Q: The target is the FAS1 domain-containing protein from Nonlabens sp. YIK11.

Target sequence: MEYILSFLFVLTIANCGQQKYKQEVKNEPIQLSYENKVYEFLNSIYRHKETSPYNENVYINTNHNLNNSFQNTNKVLLVKLLQEAGSNRRFAISKKALNLNNWAREETNFVSSSFDQKRINLSHLIFKDPRNIVSMQTFNRAKIDGILFLDDFAVLNYPLLDGHVKHLTLFKKENVQYIRINMVTDPAMGTE

Starting minibinder sequence: MSAKERQREALRQFLSSHRKSVRKIIVKGNKIYIFTSKGYVFVVDRYGWLGALPRSAALAKLRR

Modelled complex:
Amino acid sequence: MEYILSFLFVLTIANCGQQKYKQEVKNEPIQLSYENKVYEFLNSIYRHKETSPYNENVYINTNHNLNNSFQNTNKVLLVKLLQEAGSNRRFAISKKALNLNNWAREETNFVSSSFDQKRINLSHLIFKDPRNIVSMQTFNRAKIDGILFLDDFAVLNYPLLDGHVKHLTLFKKENVQYIRINMVTDPAMGTE
Amino acid sequence: MSAKERQREALRQFLSSHRKSVRKIIVKGNKIYIFTSKGYVFVVDRYGWLGALPRSAALAKLRR
């Protein structure tokens, strides 16, 4: 009696473990990968044709440094970006998002060092290699140095003036779209 | 939040950091051009995006 129950218990555990393993591994797209989040984010924040301060199209350097997104992001400016949003009664920012350690632990794996134009569903958002553009007066040659996600928040690290001005922008995803809620620039370019 | 509100908020945030360097602000169309003492012009677009242009490029856009 006792060994029969033990034998059935062992078979049950082995079968249950096998089922769980196959289901969790084989068909587990429950969470967007970092790359998929990046393209969703870019399609969201540039969705309006007039979102370029430089021209009617949005031109972005096709090369990026996203694998090092958190490392590339100035921590003093990141703290300022998050704390100013936390002080804004219009936009609730979570205590979790105010803690940089939570941002640091988020995955930023991106396989290619360049953006894939096929992943953009906007005709006015165009990835360009700055070496292939004759006139650069209205094109920011800077790379996107980082895109960070934490829950429904996102941070874009995209320097201005061809990389000379640090610029961070904070977004919150509301429904399916990211809404800009704060931005900061390098204080060295302006005033106190 | 409306596009206009986003634009005003972006301008306010820029001015909180750069007020002393601002020399002139020109609104043309749906953009705000912020001329600074540094020789660059910052641009706030219709939706509050911040960019920066050389002075000559900004003046060219303002002539259109």

A: All structures and binding effects discussed here are computed predictions, not measurements.

Q: What does Phe14→Gln do in the binder's first helix?

A: The model rates the mutant less likely to bind. Phe14 only grazes the target's Met183, yet with Gln there is no reliable pose. That faint contact hardly explains the result; the ring may support the binder's own fold.

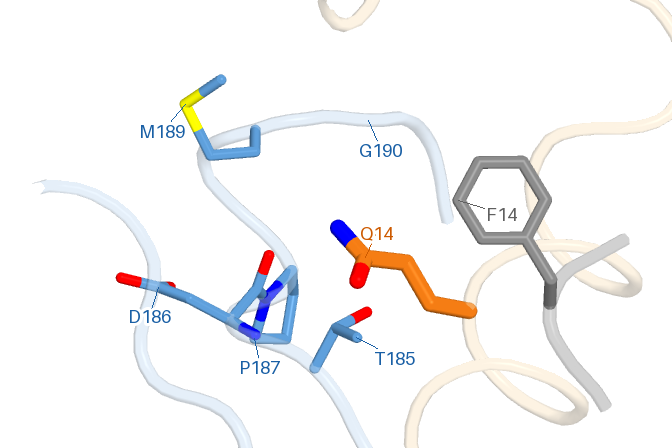
Phe14→Gln overlaid on the parent's pose near target Thr185 and Pro187, with the old side chain gray, the new one orange and target residues blue. Here and below, any dashes link polar atoms that lie close in one sampled model; some don't hold up in repeat predictions, and the text doesn't count them.

Q: How about Tyr47→His with Ala52→Met?

A: Binding becomes less likely in the model. Tyr47, in a binder loop, lies against the target's His48, Glu50 and Thr51, and its backbone hydrogen-bonds to target Arg180. Ala52, in the fourth strand, makes a backbone hydrogen bond to target Tyr54 and touches target Leu160 and Leu161. The mutant has no dependable placement, and either the smaller ring or the longer side chain could be responsible.

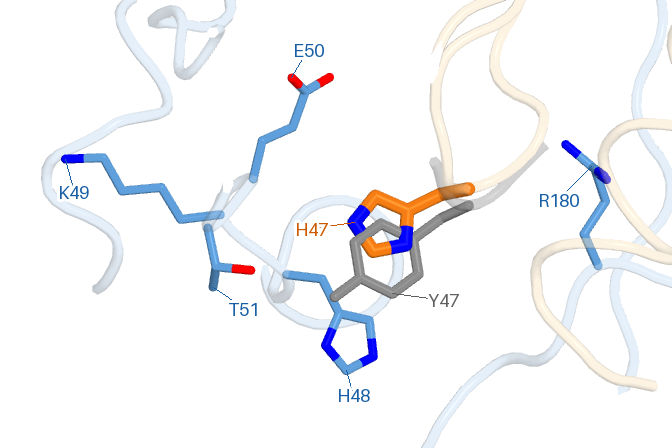
Tyr47→His beside target His48, Glu50, Thr51 and Arg180.

Q: And Phe42→Trp with Pro54→Ser?

A: This pair is less likely to bind, by the model. Phe42, in the binder's third strand, rests on target Leu160, while binder Pro54 has no lasting target contact. The resulting complex is too uncertain to interpret. Trp may be too bulky, or losing proline may loosen the backbone.

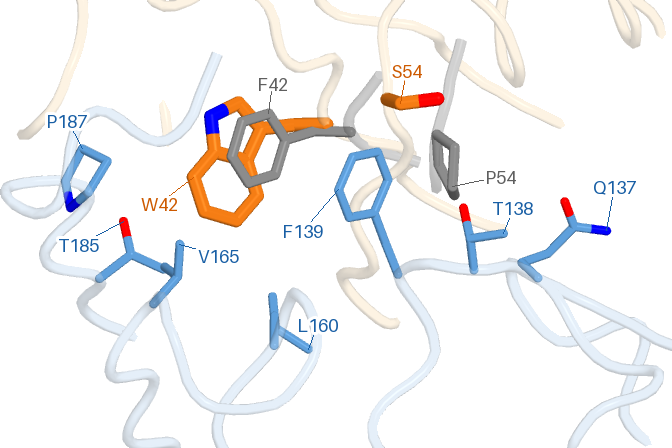
Phe42→Trp and Pro54→Ser with target Phe139, Leu160, Val165 and Thr185.

Q: What comes of Ala52→Phe and Ser56→Tyr?

A: The predicted chance of binding falls. Ser56, in the binder's second helix, makes no consistent contact, whereas Ala52 sits against target Leu160 and Leu161. No clear pose emerges. A ring could crowd that spot, though the Tyr may contribute too.

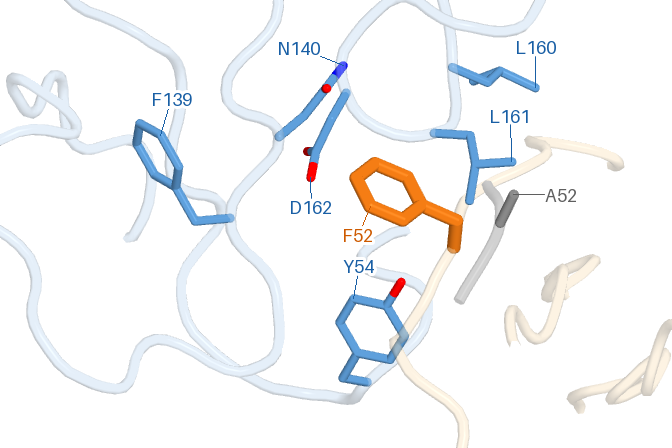
Ala52→Phe among target Tyr54, Phe139, Leu160 and Leu161.

Q: What about Glu9→Ala with Pro54→Leu?

A: The model finds this one far less likely to bind. Glu9, in the binder's first helix, only brushes target Asn88 and Arg90, and binder Pro54 holds no steady contact. The mutant cannot be placed with confidence, and the old contacts don't explain so large a drop.

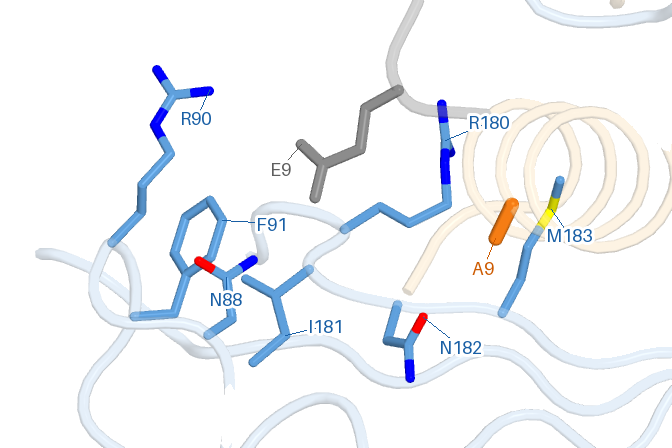
Glu9→Ala overlaid on the parent's pose near target Asn88, Arg90 and Phe91.

Q: How do Glu5→Ile and Arg19→Gln fare?

A: The predicted likelihood of binding is about the same. Neither first-helix position engages the target consistently, before or after. Binder Lys31 gains a hydrogen bond to target Asn55, without evident benefit. The starting design remains the parent sequence.

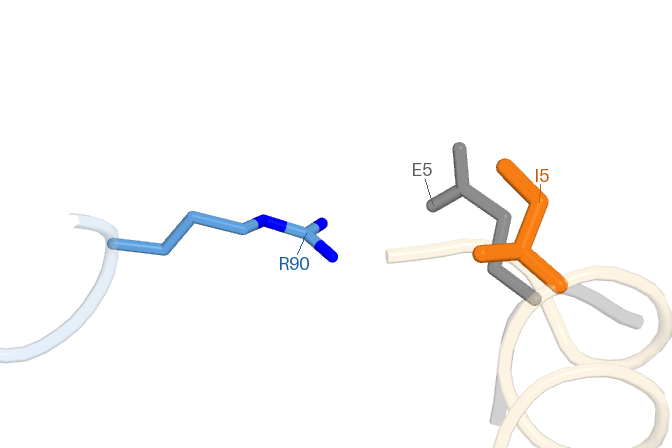
Glu5→Ile with target Arg90.

Q: What happens with Asn30→Ile and Ala52→Arg?

A: By the model, the pair is less likely to bind. Asn30, in a binder loop, just reaches target Glu50. Arg at 52 brings length and charge to where Ala meets target Leu160 and Leu161, and the pose becomes uncertain. Met, Phe and Arg all suggest limited room there, but each comes with another mutation.

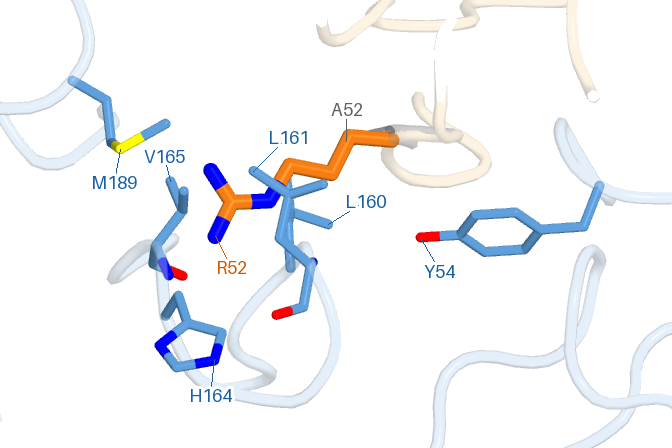
Ala52→Arg overlaid on the parent's pose near target Tyr54, Leu160 and Leu161.

Q: And Lys61→Asn alone?

A: It is about as likely to bind as the parent sequence, by the model, and is not kept. Lys61, in the binder's second helix, leans on target Tyr54 and hydrogen-bonds to its backbone. Asn bonds to target Gln137 instead, and binder Lys38 picks up target Thr191. The exchanges may simply balance.

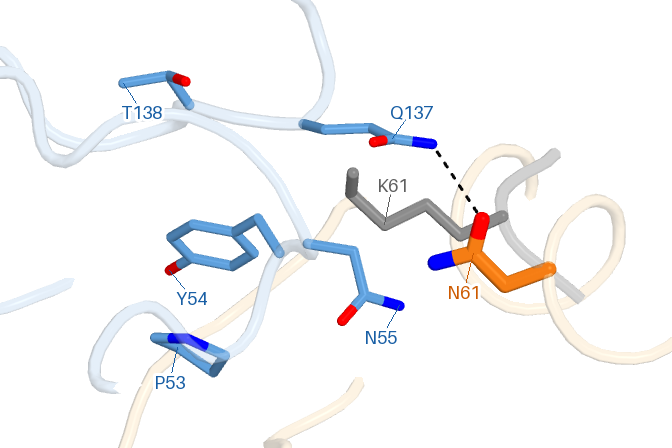
Lys61→Asn near target Tyr54, Asn55 and Gln137.

Q: What is the effect of Arg6→Glu with Gly48→Asn?

A: Modelled binding becomes less likely. Arg6, in the binder's first helix, skims target Arg180, and Gly48, in the fourth strand, hydrogen-bonds to that residue through its backbone. The mutant has no trustworthy pose. Glycine's conformational freedom may matter, but the charge reversal could as well.

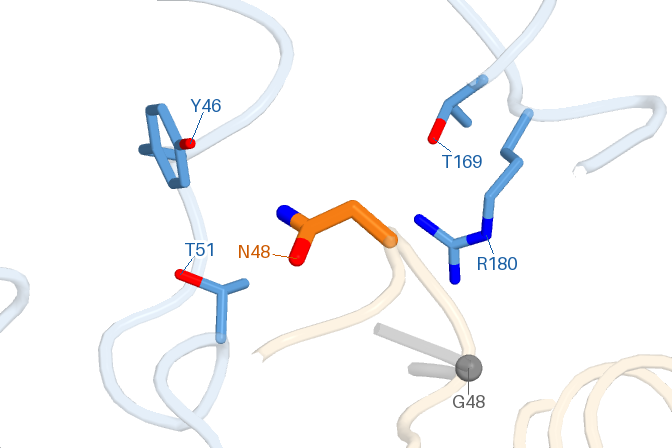
Gly48→Asn overlaid on the parent's pose near target Tyr46, Thr51 and Arg180.

Q: What does Phe14→Tyr do?

A: It is less likely to bind, according to the model. Phe14's light touch on target Met183 gives way to an unresolved pose. Tyr keeps the ring and adds only a hydroxyl. Since Tyr and Gln both add polarity, this binder position may need a wholly nonpolar side chain.

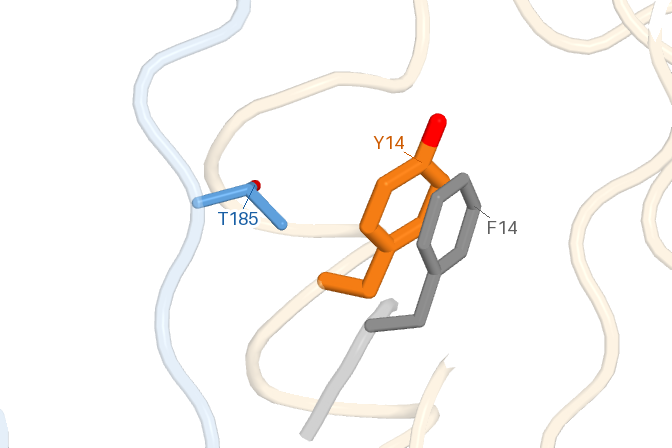
Phe14→Tyr with target Thr185.

Q: How about Ser17→Gln with Lys38→Gln?

A: The model rates this pair more likely to bind, and it becomes the parent sequence. Ser17, in the binder's first helix, scarcely reaches target Lys80, Thr185 and Glu192. The longer Gln hydrogen-bonds to the backbone of target Met183 and Thr185. Binder loop position 38 only grazes target Met189 either way. The new bonds are a plausible cause, though neither mutation is tested alone.

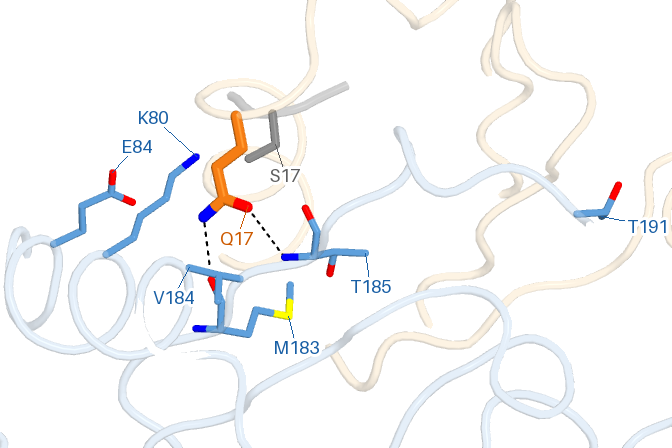
Ser17→Gln beside target Met183, Val184 and Thr185.

Q: And Gln17→Glu with Leu50→Gly?

A: Binding is far less likely by the model, with no credible pose. Glu lacks the amide that lets Gln17 donate hydrogen bonds to the target backbone. Gly removes the fourth-strand side chain that nestles against target Leu160, His167, Met183 and Thr185. Either loss could be costly.

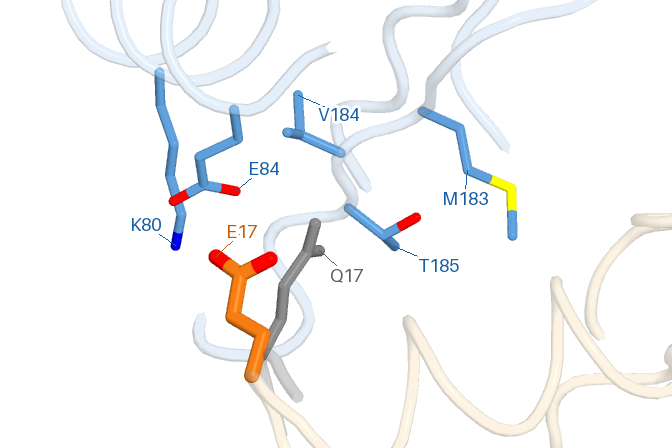
Gln17→Glu overlaid on the parent's pose near target Glu84, Met183 and Thr185.

Q: What does Asp45→Met do?

A: It makes the binder far more likely to bind in the model, and is carried forward. In the parent sequence, third-strand Asp45 rests on target Pro53. Met stretches along target Thr51, Ser52 and Pro53, and a flexible, uncharged chain probably suits that surface better than a carboxylate that is costly to bury.

Elsewhere, binder Arg6 and Leu53 gain contact with target Ile179 and Pro53 respectively, and binder Gly48 regains its backbone bond to target Arg180. Binder Gln17 loses its bond to target Thr185, and binder Tyr47 leaves target Glu50.

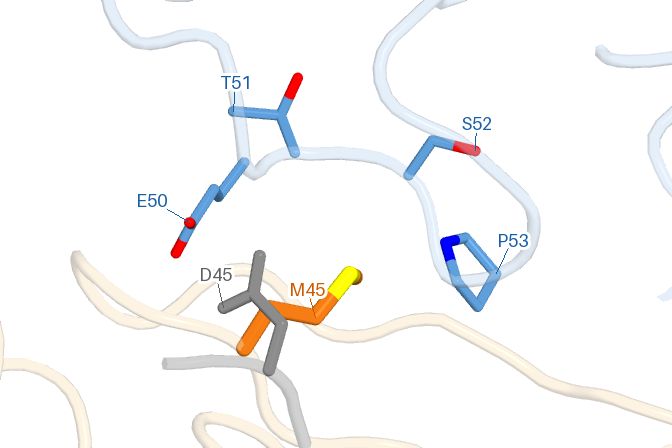
Asp45→Met along target Glu50, Thr51, Ser52 and Pro53.

Q: How does Gly51→Ser fare?

A: The model sees little change in the chance of binding, so the parent sequence stands. Gly51, in the binder's fourth strand, lightly touches target Pro53 and Leu160, while Ser settles against Pro53. Binder Gln17 recovers its bond to target Thr185, and binder Arg46 meets target Glu50. Extra contacts do not guarantee a better prediction.

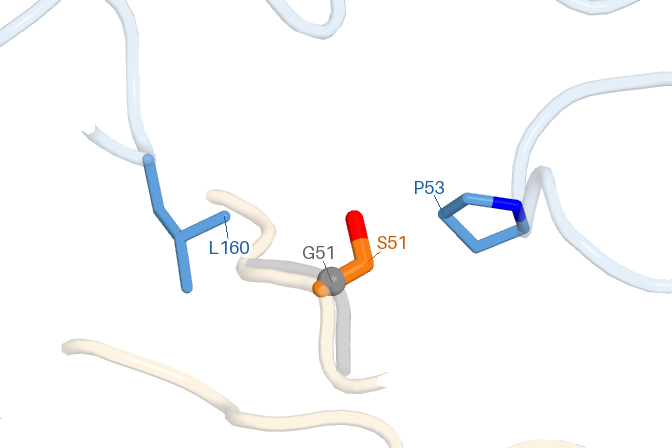
Gly51→Ser with target Pro53 and Leu160.

Q: What about Arg6→Leu with Gln38→Lys?

A: This combination is more likely to bind, by the model, and becomes the parent sequence. Arg6 lies on target Ile179, whereas Leu only brushes target Arg180. Gln38 skims target Pro187 and Gly190, but the restored Lys lies along target Ala188, Met189 and Gly190. Binder Gln17 bonds to the backbone of target Thr185 again, binder His18 contacts that residue, and binder Thr36 meets target Met189. A closer fit to this loop may help, as may removing a positive charge near Arg180; the step cannot separate them.

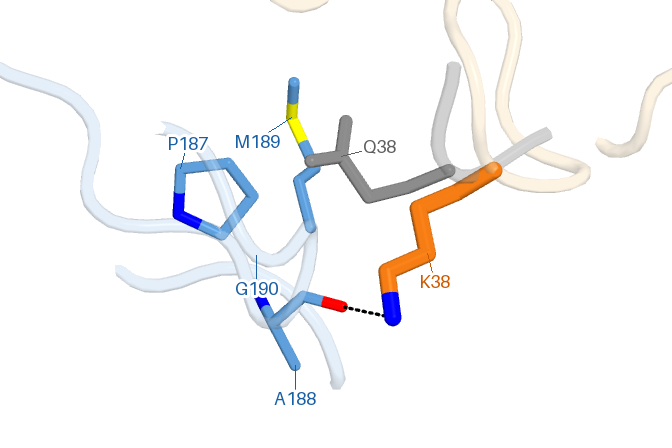
Gln38→Lys beside target Pro187, Ala188, Met189 and Gly190.

Q: And Ser16→Arg?

A: Predicted binding is neither more nor less likely to any clear degree, and the mutation is not kept. Ser16, in the binder's first helix, has no stable contact, while Arg forms a salt bridge with target Glu84. If that pair is exposed, competition from water could leave little net gain.

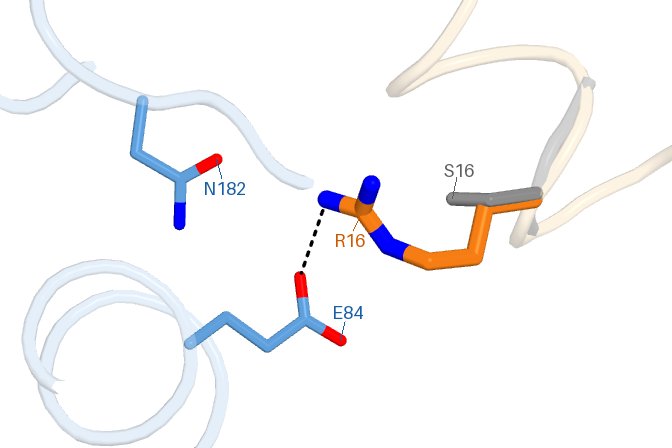
Ser16→Arg with target Glu84 and Asn182.

Q: What comes of Phe42→Tyr with Lys61→Trp?

A: The model judges the mutant less likely to bind, so the parent sequence is retained. Phe42 now sits against target Leu160, Val165, Thr185 and Met189. Tyr keeps these except Met189, which binder Thr36 also loses. Trp61 lies on target Tyr54, where Lys only grazes it and Pro53, and binder Pro54 gains target Phe139. A hydroxyl may fit poorly in the largely nonpolar patch, though Trp could share the blame.

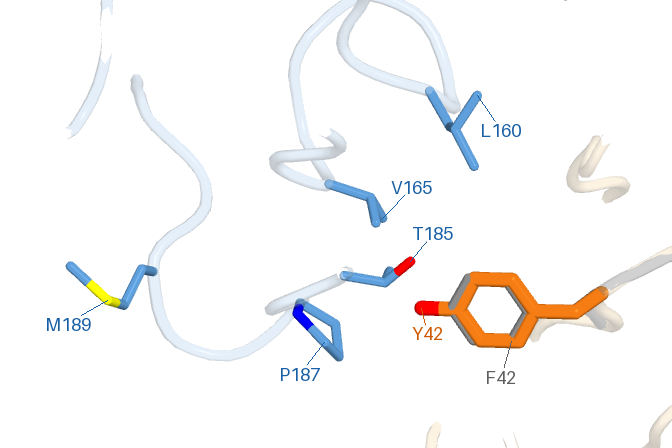
Phe42→Tyr among target Leu160, Val165, Thr185 and Met189.

Q: How about Gly48→Gln with Trp49→Asn?

A: The pair is far less likely to bind in the model, and is dropped. Gln48 preserves the backbone bond to target Arg180. Trp49, in the binder's fourth strand, presses against target Ile45, Tyr46, Thr51 and Leu156, whereas Asn only brushes target Arg180. Binder Arg46 also loses its salt bridge to target Glu50. Binder Leu6 gains a backbone bond to target Arg180 and binder Lys31 reaches target Pro53, without making up the deficit. Losing the large hydrophobic ring is the likeliest cause, although it is not isolated.

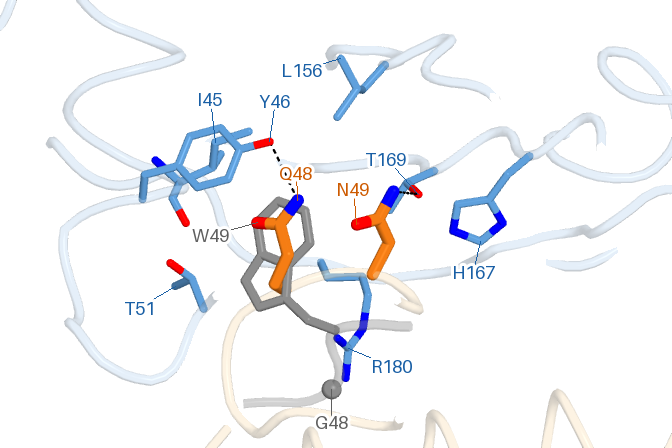
Trp49→Asn and Gly48→Gln near target Ile45, Tyr46, Leu156 and Arg180.

Q: Which design is best overall?

A: The one carrying Arg6→Leu, Ser17→Gln and Asp45→Met, with Lys38 restored. By the model it is far more likely to bind than the starting design, and its interface is confidently predicted.

Final sequence: MSAKELQREALRQFLSQHRKSVRKIIVKGNKIYIFTSKGYVFVVMRYGWLGALPRSAALAKLRR

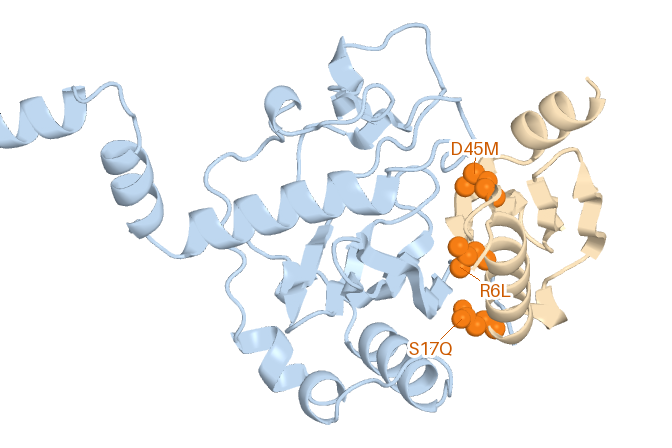
The final complex, with the target pale blue, the binder pale orange and side chains that differ from the start as orange spheres.

Q: What does this target want from a binder?

A: The predictions favor hydrophobic packing from the binder's third and fourth strands. Trp49 covers target Ile45, Tyr46 and Leu156, Leu50 meets target Leu160, His167 and Met183, and Phe42 meets target Leu160, Val165 and Met189. The clearest single gain comes from Met45, a long nonpolar side chain across target Thr51 to Pro53.

Around these, the favored design has a neutral hydrogen-bond donor, Gln17, reaching the backbone of target Met183 and Thr185, and Lys38 along the target's Ala188 to Gly190. Small Gly48 and Ala52 make backbone bonds to target Arg180 and Tyr54.

The predictions argue against polar replacements for binder Phe14. With less certainty, since the mutations come in pairs, they also disfavor shrinking binder Tyr47, Trp49 or Leu50, enlarging Phe42, Gly48 or Ala52, replacing Pro54, and putting an acid at 17. Added polar contacts from binder positions 16 and 61 bring no clear predicted benefit.